# Fitting a nanobody to an acyl carrier protein

This largely helical site mixes oily side chains with charged ones. A binder has to cover the oily surface while finding partners for any charges it shields from water. The target is an acyl carrier protein from Streptomycetaceae, and the binder is a nanobody, numbered sequentially rather than by an antibody scheme.

Target sequence: MTDTDHEALIRLVCQVVRLMAPQQPRAVRPADRLVGDLGFHSLALVEMSFTLEGLFSLDEMAMEDARRIVRVQDIADLVREAIEEGAGQMPSDDDLSDLAERYGTVWEPVS

Starting design: QVQLQESGGGLVQAGGSLRLSCAASGNTISGYAVGWYRQAPGKEREFVAAISSGGRTEYADSVKGRFTISRDNAKNTVYLQMNSLKPEDTAVYYCASFPPRYWGQGTQVTVSS

Predicted starting complex, target first:
Amino acid sequence: MTDTDHEALIRLVCQVVRLMAPQQPRAVRPADRLVGDLGFHSLALVEMSFTLEGLFSLDEMAMEDARRIVRVQDIADLVREAIEEGAGQMPSDDDLSDLAERYGTVWEPVS
Amino acid sequence: QVQLQESGGGLVQAGGSLRLSCAASGNTISGYAVGWYRQAPGKEREFVAAISSGGRTEYADSVKGRFTISRDNAKNTVYLQMNSLKPEDTAVYYCASFPPRYWGQGTQVTVSS
């Protein structure tokens, strides 16, 4: 994955996490902690894991490392590794638009 | 926007079985994950089981081997088969679709010893 693709992935993950975060933050940064900074409790973490699995088409082995996730950056690293190993893929523009619409908003690409 | 209605709760003896249903309306459930959660008096709501849009399942350790979640997208419904019930399973059971999370109204399950 190129540096430009990796940076785009990080921004995408931050946007997805922002949609799902219980505290409805104005912004999400890669260094933010899911529990301590963004308020993800155990139910929200389970739901986020299923959402990420579906969005990035992750297989069961890729999800095995989800227990090590503490910060938003860790999600991006997990997804990047899965994509590089053929165990996941980037969502389409339609997938992202559908997700945003479910939250009552429009997907706004950052790049 | 999907709306969810639980049914199938009730009173059952320990060791018995119940089947809960989570019927969806207002939209198809096929693109959503669905979870079952429960809340006993004085406790926080806890995860029980979930099923992805693709059919992959996850269970809380306390229910593995006893509970089975399934989906029937043609009937727009998700089920929780609960076998070998224990008094500790007594709770209000909620289904929820995600993302985003939309809760049903809950159904009471009471397991007598």

All structures and binding outcomes here come from computer prediction, not measurement. Each trial mutates the working design, meaning the best so far, and is compared with it.

## Trial 1

Q: Binder Gly31 hydrogen-bonds through its backbone to target Arg102, and Ser52 rests on target Phe50. Binder Arg56 contacts target Glu60 and salt-bridges Glu53, while Pro100 touches target Arg102 and Tyr103. What does G31P/S52D/R56K/P100V do?

A: Predicted affinity falls sharply, and no reliable binding arrangement emerges. Asp52 may bring an unwelcome charge near target Phe50 and Glu53, but the four effects cannot be separated.

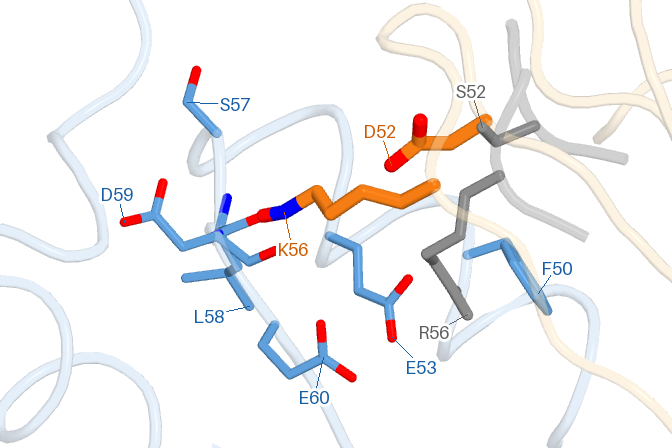
R56K and S52D near target Phe50, Glu53 and Glu60, with old side chains gray, new ones orange and target residues blue. Throughout, dashed lines are the polar contacts of just the one model drawn; some don't hold up in repeat predictions, and the text doesn't count them.

## Trial 2

Q: Binder Gly31, in CDR1, offers target Arg102 only a backbone hydrogen bond. What follows from G31R alone?

A: A predicted gain makes this the working design. The binder shifts, Arg31 salt-bridges target Asp95, and binder Ser52 and Gly54 gain hydrogen bonds to target Glu53. Some packing is lost, but reaching an acid that glycine cannot pair with probably outweighs it.

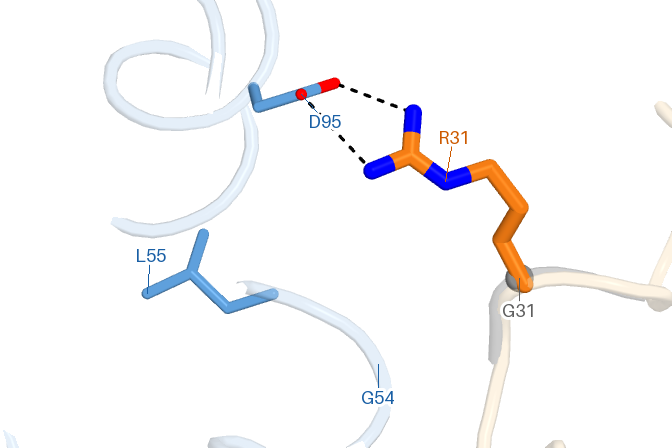
G31R near target Gly54, Leu55 and Asp95, with the old binder overlaid on the new pose.

## Trial 3

Q: Binder Tyr32, Phe98 and Pro99 all contact target Arg102. Phe98 also covers target Glu47 and Phe50, Pro99 touches target Tyr103, and Ser53 grazes target Glu53 and Gly54. How does Y32R/S53R/F98L/P99R fare?

A: The predicted loss is large, and the binder's placement becomes uncertain. New arginines near target Arg102 may be repelled, though no single mutation can be blamed.

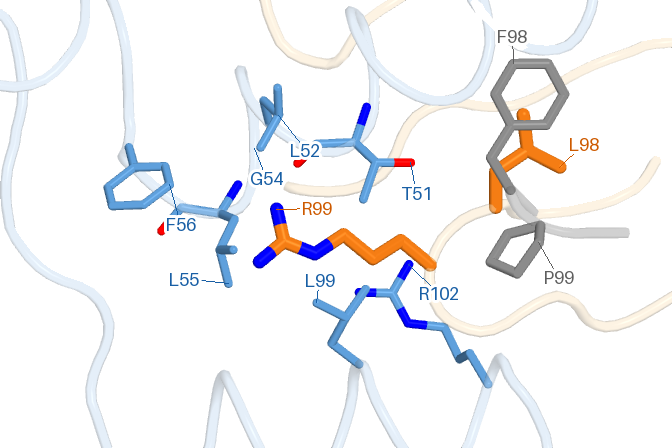
P99R and F98L near target Thr51, Leu55 and Arg102, with the variant overlaid on the earlier pose.

## Trial 4

Q: Binder Arg56, in CDR2, salt-bridges target Glu53, hydrogen-bonds to Ser49 and lies against Phe50 and Met63. What happens with R56K?

A: Predicted affinity falls. In a shifted pose, lysine keeps the salt bridge and reaches the backbone of target Leu58 and Asp59, but gives up the other three partners. Charge alone seems insufficient: arginine's flat tip can pack and hydrogen-bond at once.

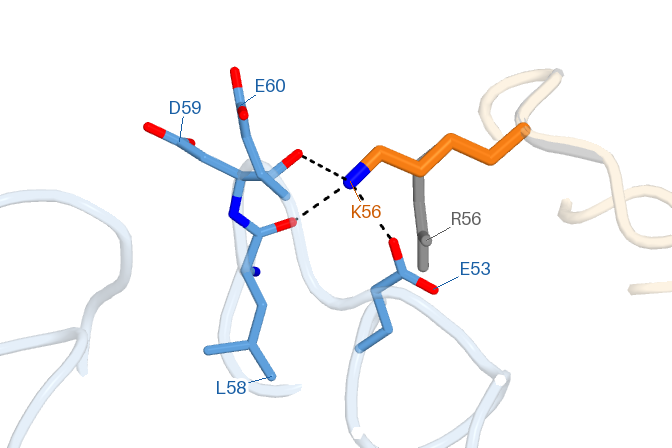
R56K near target Glu53, Leu58 and Asp59, with the old binder overlaid on the new pose.

## Trial 5

Q: The backbone of binder Gly54 hydrogen-bonds to target Glu53. What is the effect of G54M?

A: It brings a predicted loss. Methionine lies against target Glu53 and Ser57, but the hydrogen bond disappears and the binder moves. This CDR2 position may need glycine's small size or flexibility.

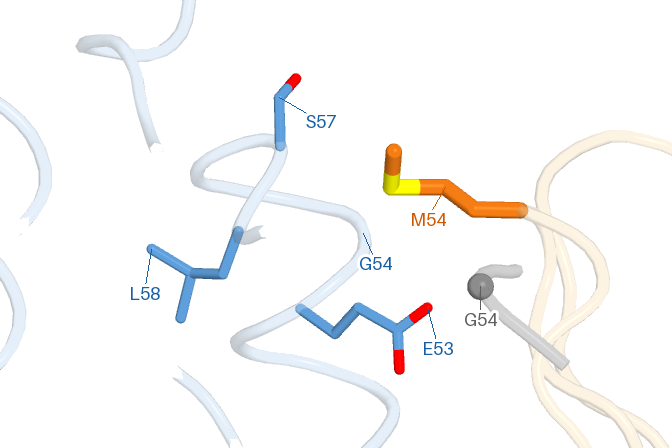
Binder G54M beside target Glu53 and Ser57.

## Trial 6

Q: Neighboring binder Gly55 only brushes target Glu53. What about G55S?

A: Predicted affinity rises, and the mutation is kept. Serine also hardly reaches the target, while binder Arg31 gains a hydrogen bond to the backbone of target Gly54. Any benefit is probably indirect, perhaps through loop shape.

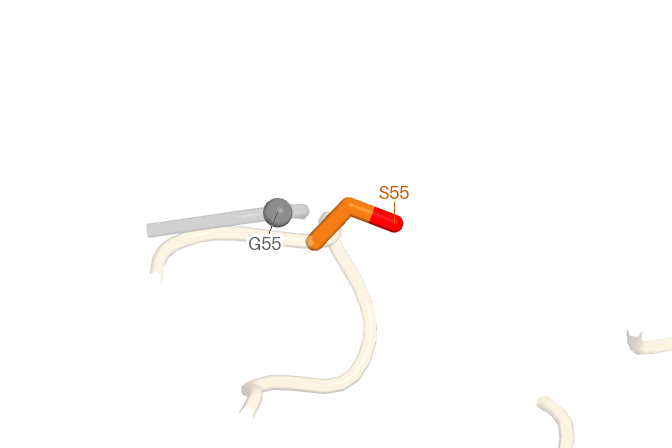
G55S, with no target residue close enough to be drawn.

## Trial 7

Q: Binder Phe98, in CDR3, now covers target Leu43, Val46, Glu47 and Phe50. How does F98W compare?

A: Predicted affinity drops. Tryptophan keeps those partners and adds a backbone hydrogen bond to target Arg102, so the contacts do not explain the result. The larger ring may fit less comfortably.

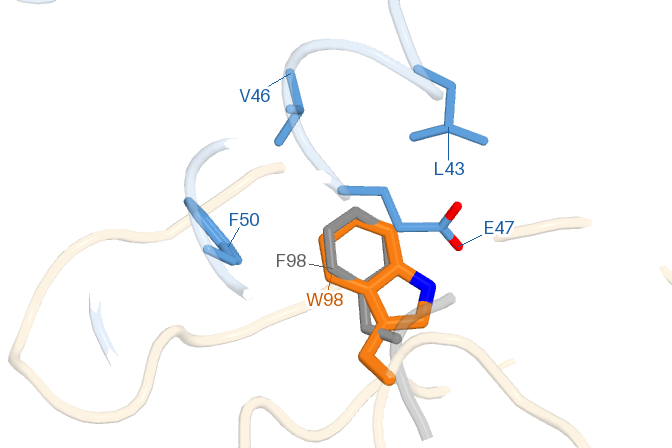
F98W against target Leu43, Val46, Glu47 and Phe50.

## Trial 8

Q: Binder Arg101 lies against target Arg102. What does R101S do?

A: The result is a large predicted loss. Serine hydrogen-bonds to target Glu47, but the pose changes, and binder Arg31 leaves target Asp95 and Gly54 to sit near the like charge of Arg102. That rearrangement may matter more than the serine itself.

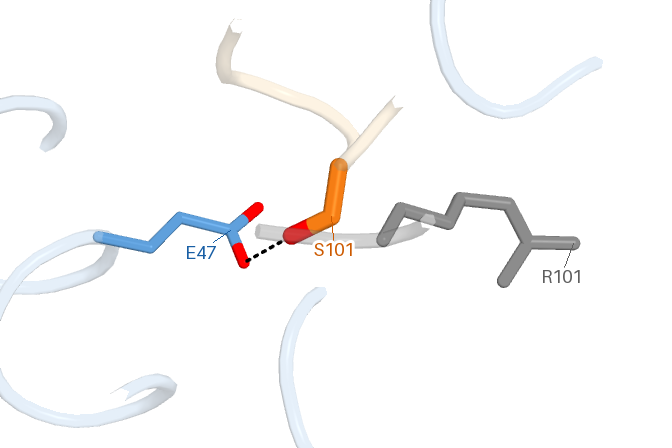
R101S near target Glu47, with the old binder overlaid on the new pose.

## Trial 9

Q: Binder Ala50, Arg56 and Phe98 all touch target Phe50, Arg56 also pairs with target Glu53, and Arg101 meets target Arg102. What comes of A50I/R56V/F98L/R101Q?

A: Predicted affinity falls steeply. Ile50 and Leu98 still touch target Phe50, and Gln101 contacts target Arg102 and Tyr103. However, Val56 reaches only target Glu60, and Leu98 leaves target Leu43, Val46 and Glu47. The lost salt bridge and thinner packing are plausible causes, though neither is isolated.

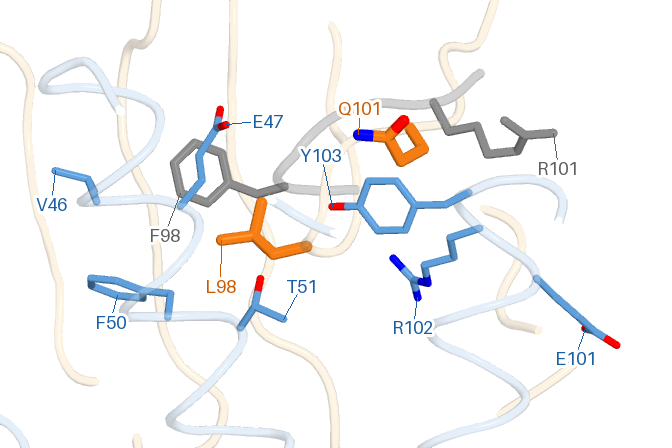
F98L and R101Q near target Val46, Phe50, Arg102 and Tyr103.

## Trial 10

Q: Binder Pro100 makes only glancing contact with target Glu47. What happens with P100F?

A: A large predicted loss follows. The ring reaches target Glu47, Leu99 and Arg102, but the binder shifts, separating its Arg31 from target Asp95 and its Ala33 from target Phe50. Proline may serve mainly to shape CDR3.

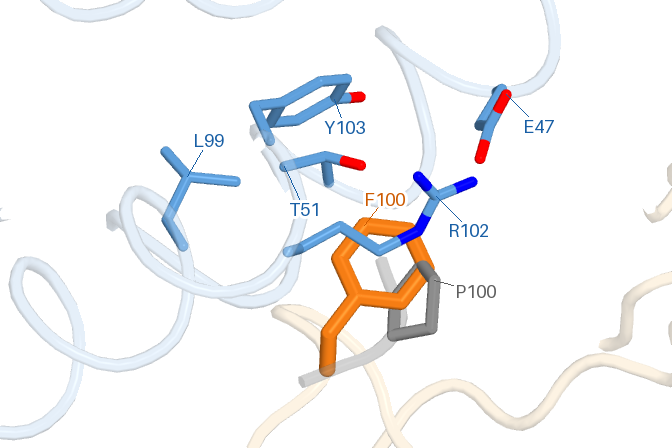
P100F near target Glu47, Leu99 and Arg102, with the old binder overlaid on the new pose.

## Trial 11

Q: Binder Ala33, Ala50 and Ser52 sit against target Phe50. Ser52 also hydrogen-bonds to target Glu53, which binder Ser53 skims. How does A33V/A50V/S52R/S53G fare?

A: Predicted affinity falls a long way. Both valines and Arg52 touch target Phe50, Arg52 salt-bridges Glu53, and Gly53 has no lasting contact. The pose moves, and binder Arg31 trades target Asp95 for Asp98, near Arg102. Combined bulk around Phe50 may displace the binder.

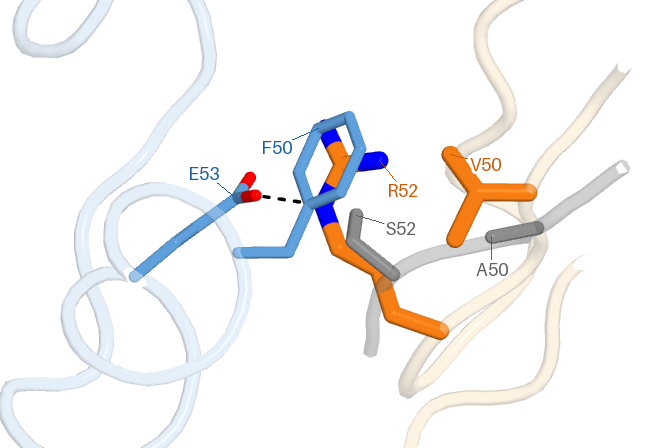
S52R and A50V near target Phe50 and Glu53.

## Trial 12

Q: Binder Tyr32 leans on target Arg102. What does Y32Q do?

A: Predicted affinity is essentially unchanged, so the working design stays. Glutamine scarcely touches target Arg102, while binder Arg31 gains a hydrogen bond to the backbone of target Leu55. The aromatic ring appears dispensable.

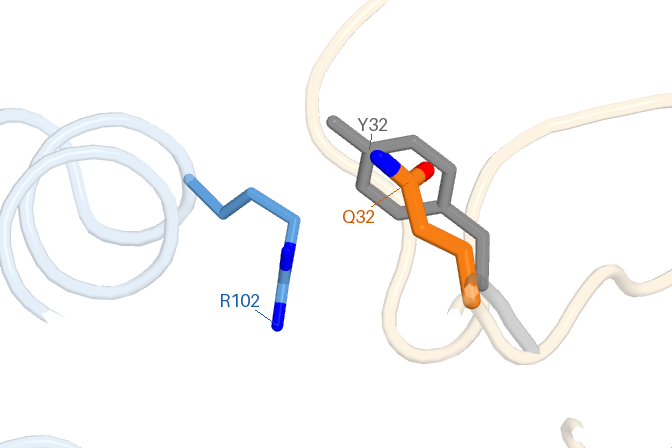
Y32Q beside target Arg102.

## Trial 13

Q: Binder Tyr32 and Arg101 contact target Arg102, Ser53 grazes target Glu53 and Gly54, and Ser97 has no stable partner. What follows from Y32Q/S53A/S97T/R101S?

A: There is a predicted gain, and all four carry forward. Gln32 hydrogen-bonds to target Arg102, Ser101 bonds to its backbone, and binder Tyr102 packs against it. Ala53 and Thr97 add no contacts, while binder Arg31 gains a bond to the backbone of target Leu55.

Neutral polar partners plausibly suit target Arg102. Yet Y32Q alone makes no difference and R101S alone gives a large predicted loss, so the benefit seems to depend on context.

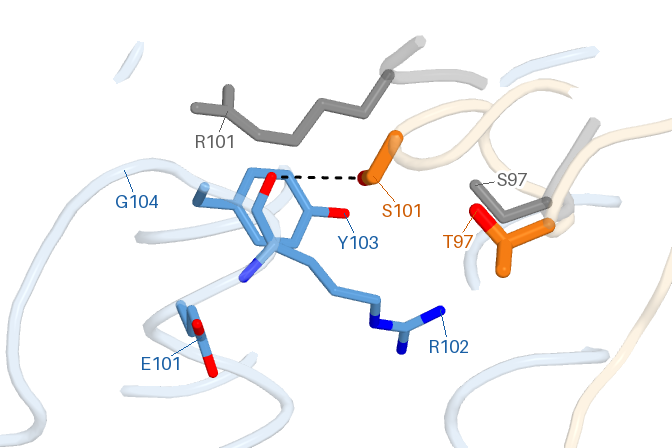
R101S and S97T near target Glu101, Arg102 and Tyr103.

## Trial 14

Q: Binder Ile51 lies at the fringe of target Phe50. What is the effect of I51P?

A: Predicted affinity declines. Proline is just as peripheral, but binder Ala50 loses target Phe50 and binder Tyr102 loses target Arg102. Proline lacks a backbone NH and may distort the strand leading into CDR2.

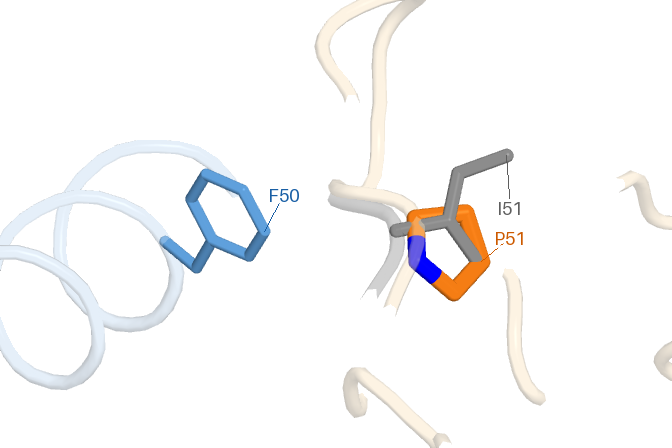
I51P near target Phe50.

## Trial 15

Q: Binder Ser52 touches target Phe50 and hydrogen-bonds to Glu53. What about S52L?

A: It gives a large predicted loss, with no dependable model of the complex. Leucine cannot replace the hydroxyl's bond and probably crowds the space. The earlier variants carrying aspartate or arginine here are consistent with a need for something small and neutral.

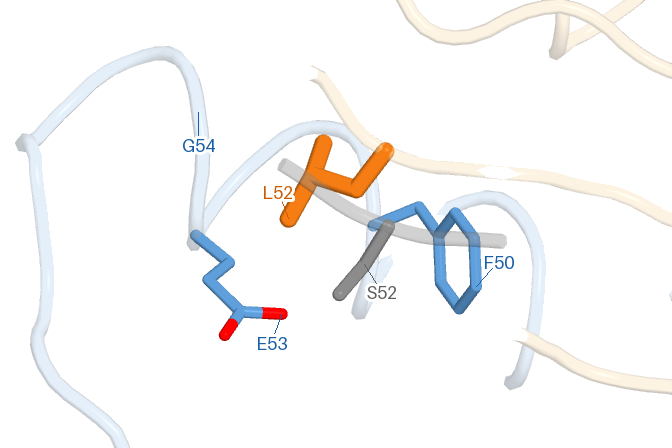
S52L near target Phe50, Glu53 and Gly54.

## Trial 16

Q: Binder Ala33 sets its methyl group against target Phe50. What does A33D do?

A: Predicted affinity drops sharply. Aspartate still touches the ring, but binder Arg31 loses its hydrogen bonds to target Gly54, Leu55 and Ser57. Burying a carboxylate against an oily surface is probably costly.

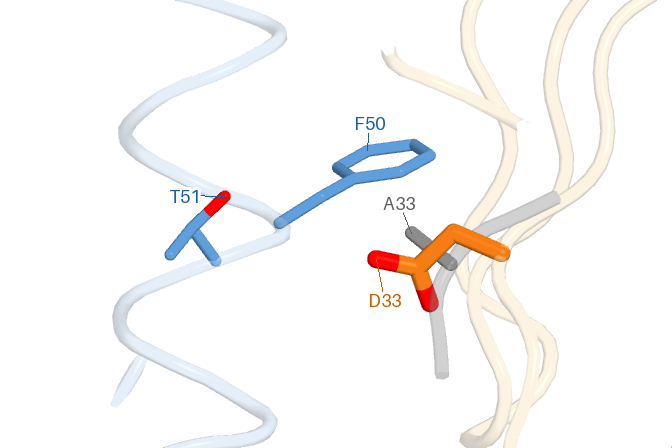
A33D near target Phe50 and Thr51.

## What this target wants

The best design comes from trial 13 and carries G31R/Y32Q/S53A/G55S/S97T/R101S. Its predicted affinity is far above that of the starting design, and its interface is modelled with confidence.

Final design: QVQLQESGGGLVQAGGSLRLSCAASGNTISRQAVGWYRQAPGKEREFVAAISAGSRTEYADSVKGRFTISRDNAKNTVYLQMNSLKPEDTAVYYCATFPPSYWGQGTQVTVSS

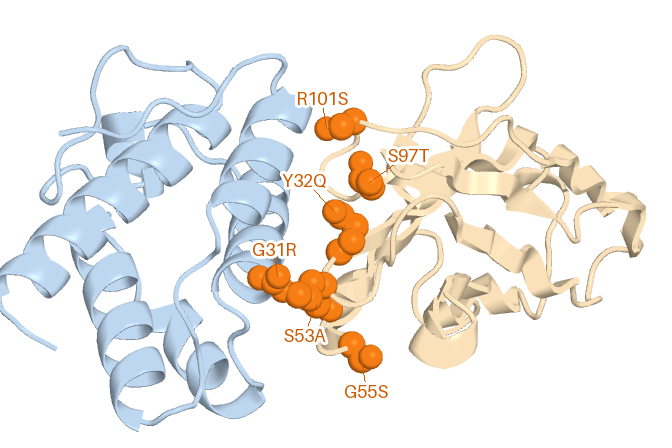
The final complex, with the target pale blue, the binder pale orange and side chains that differ from the start as orange spheres.

The predictions favor a close fit around target Phe50, with small, uncharged side chains at binder positions 33, 50 and 52. They prefer phenylalanine at binder position 98, spanning target Leu43, Val46, Glu47 and Phe50.

They also favor two binder arginines. Arg31 pairs with target Asp95 and hydrogen-bonds to Gly54, Leu55 and Ser57. Arg56 pairs with target Glu53, which binder Ser52 and Gly54 also engage. Around target Arg102, the neutral binder residues Gln32 and Ser101 are favored as part of the combination tested, and serine is preferred to glycine at binder position 55.

The predictions argue against charge or bulk beside target Phe50, lysine at binder position 56, proline at 51, and larger side chains at 54, 98 or 100. A new contact is a poor trade when it comes with a shift that pulls binder Arg31 away from target Asp95.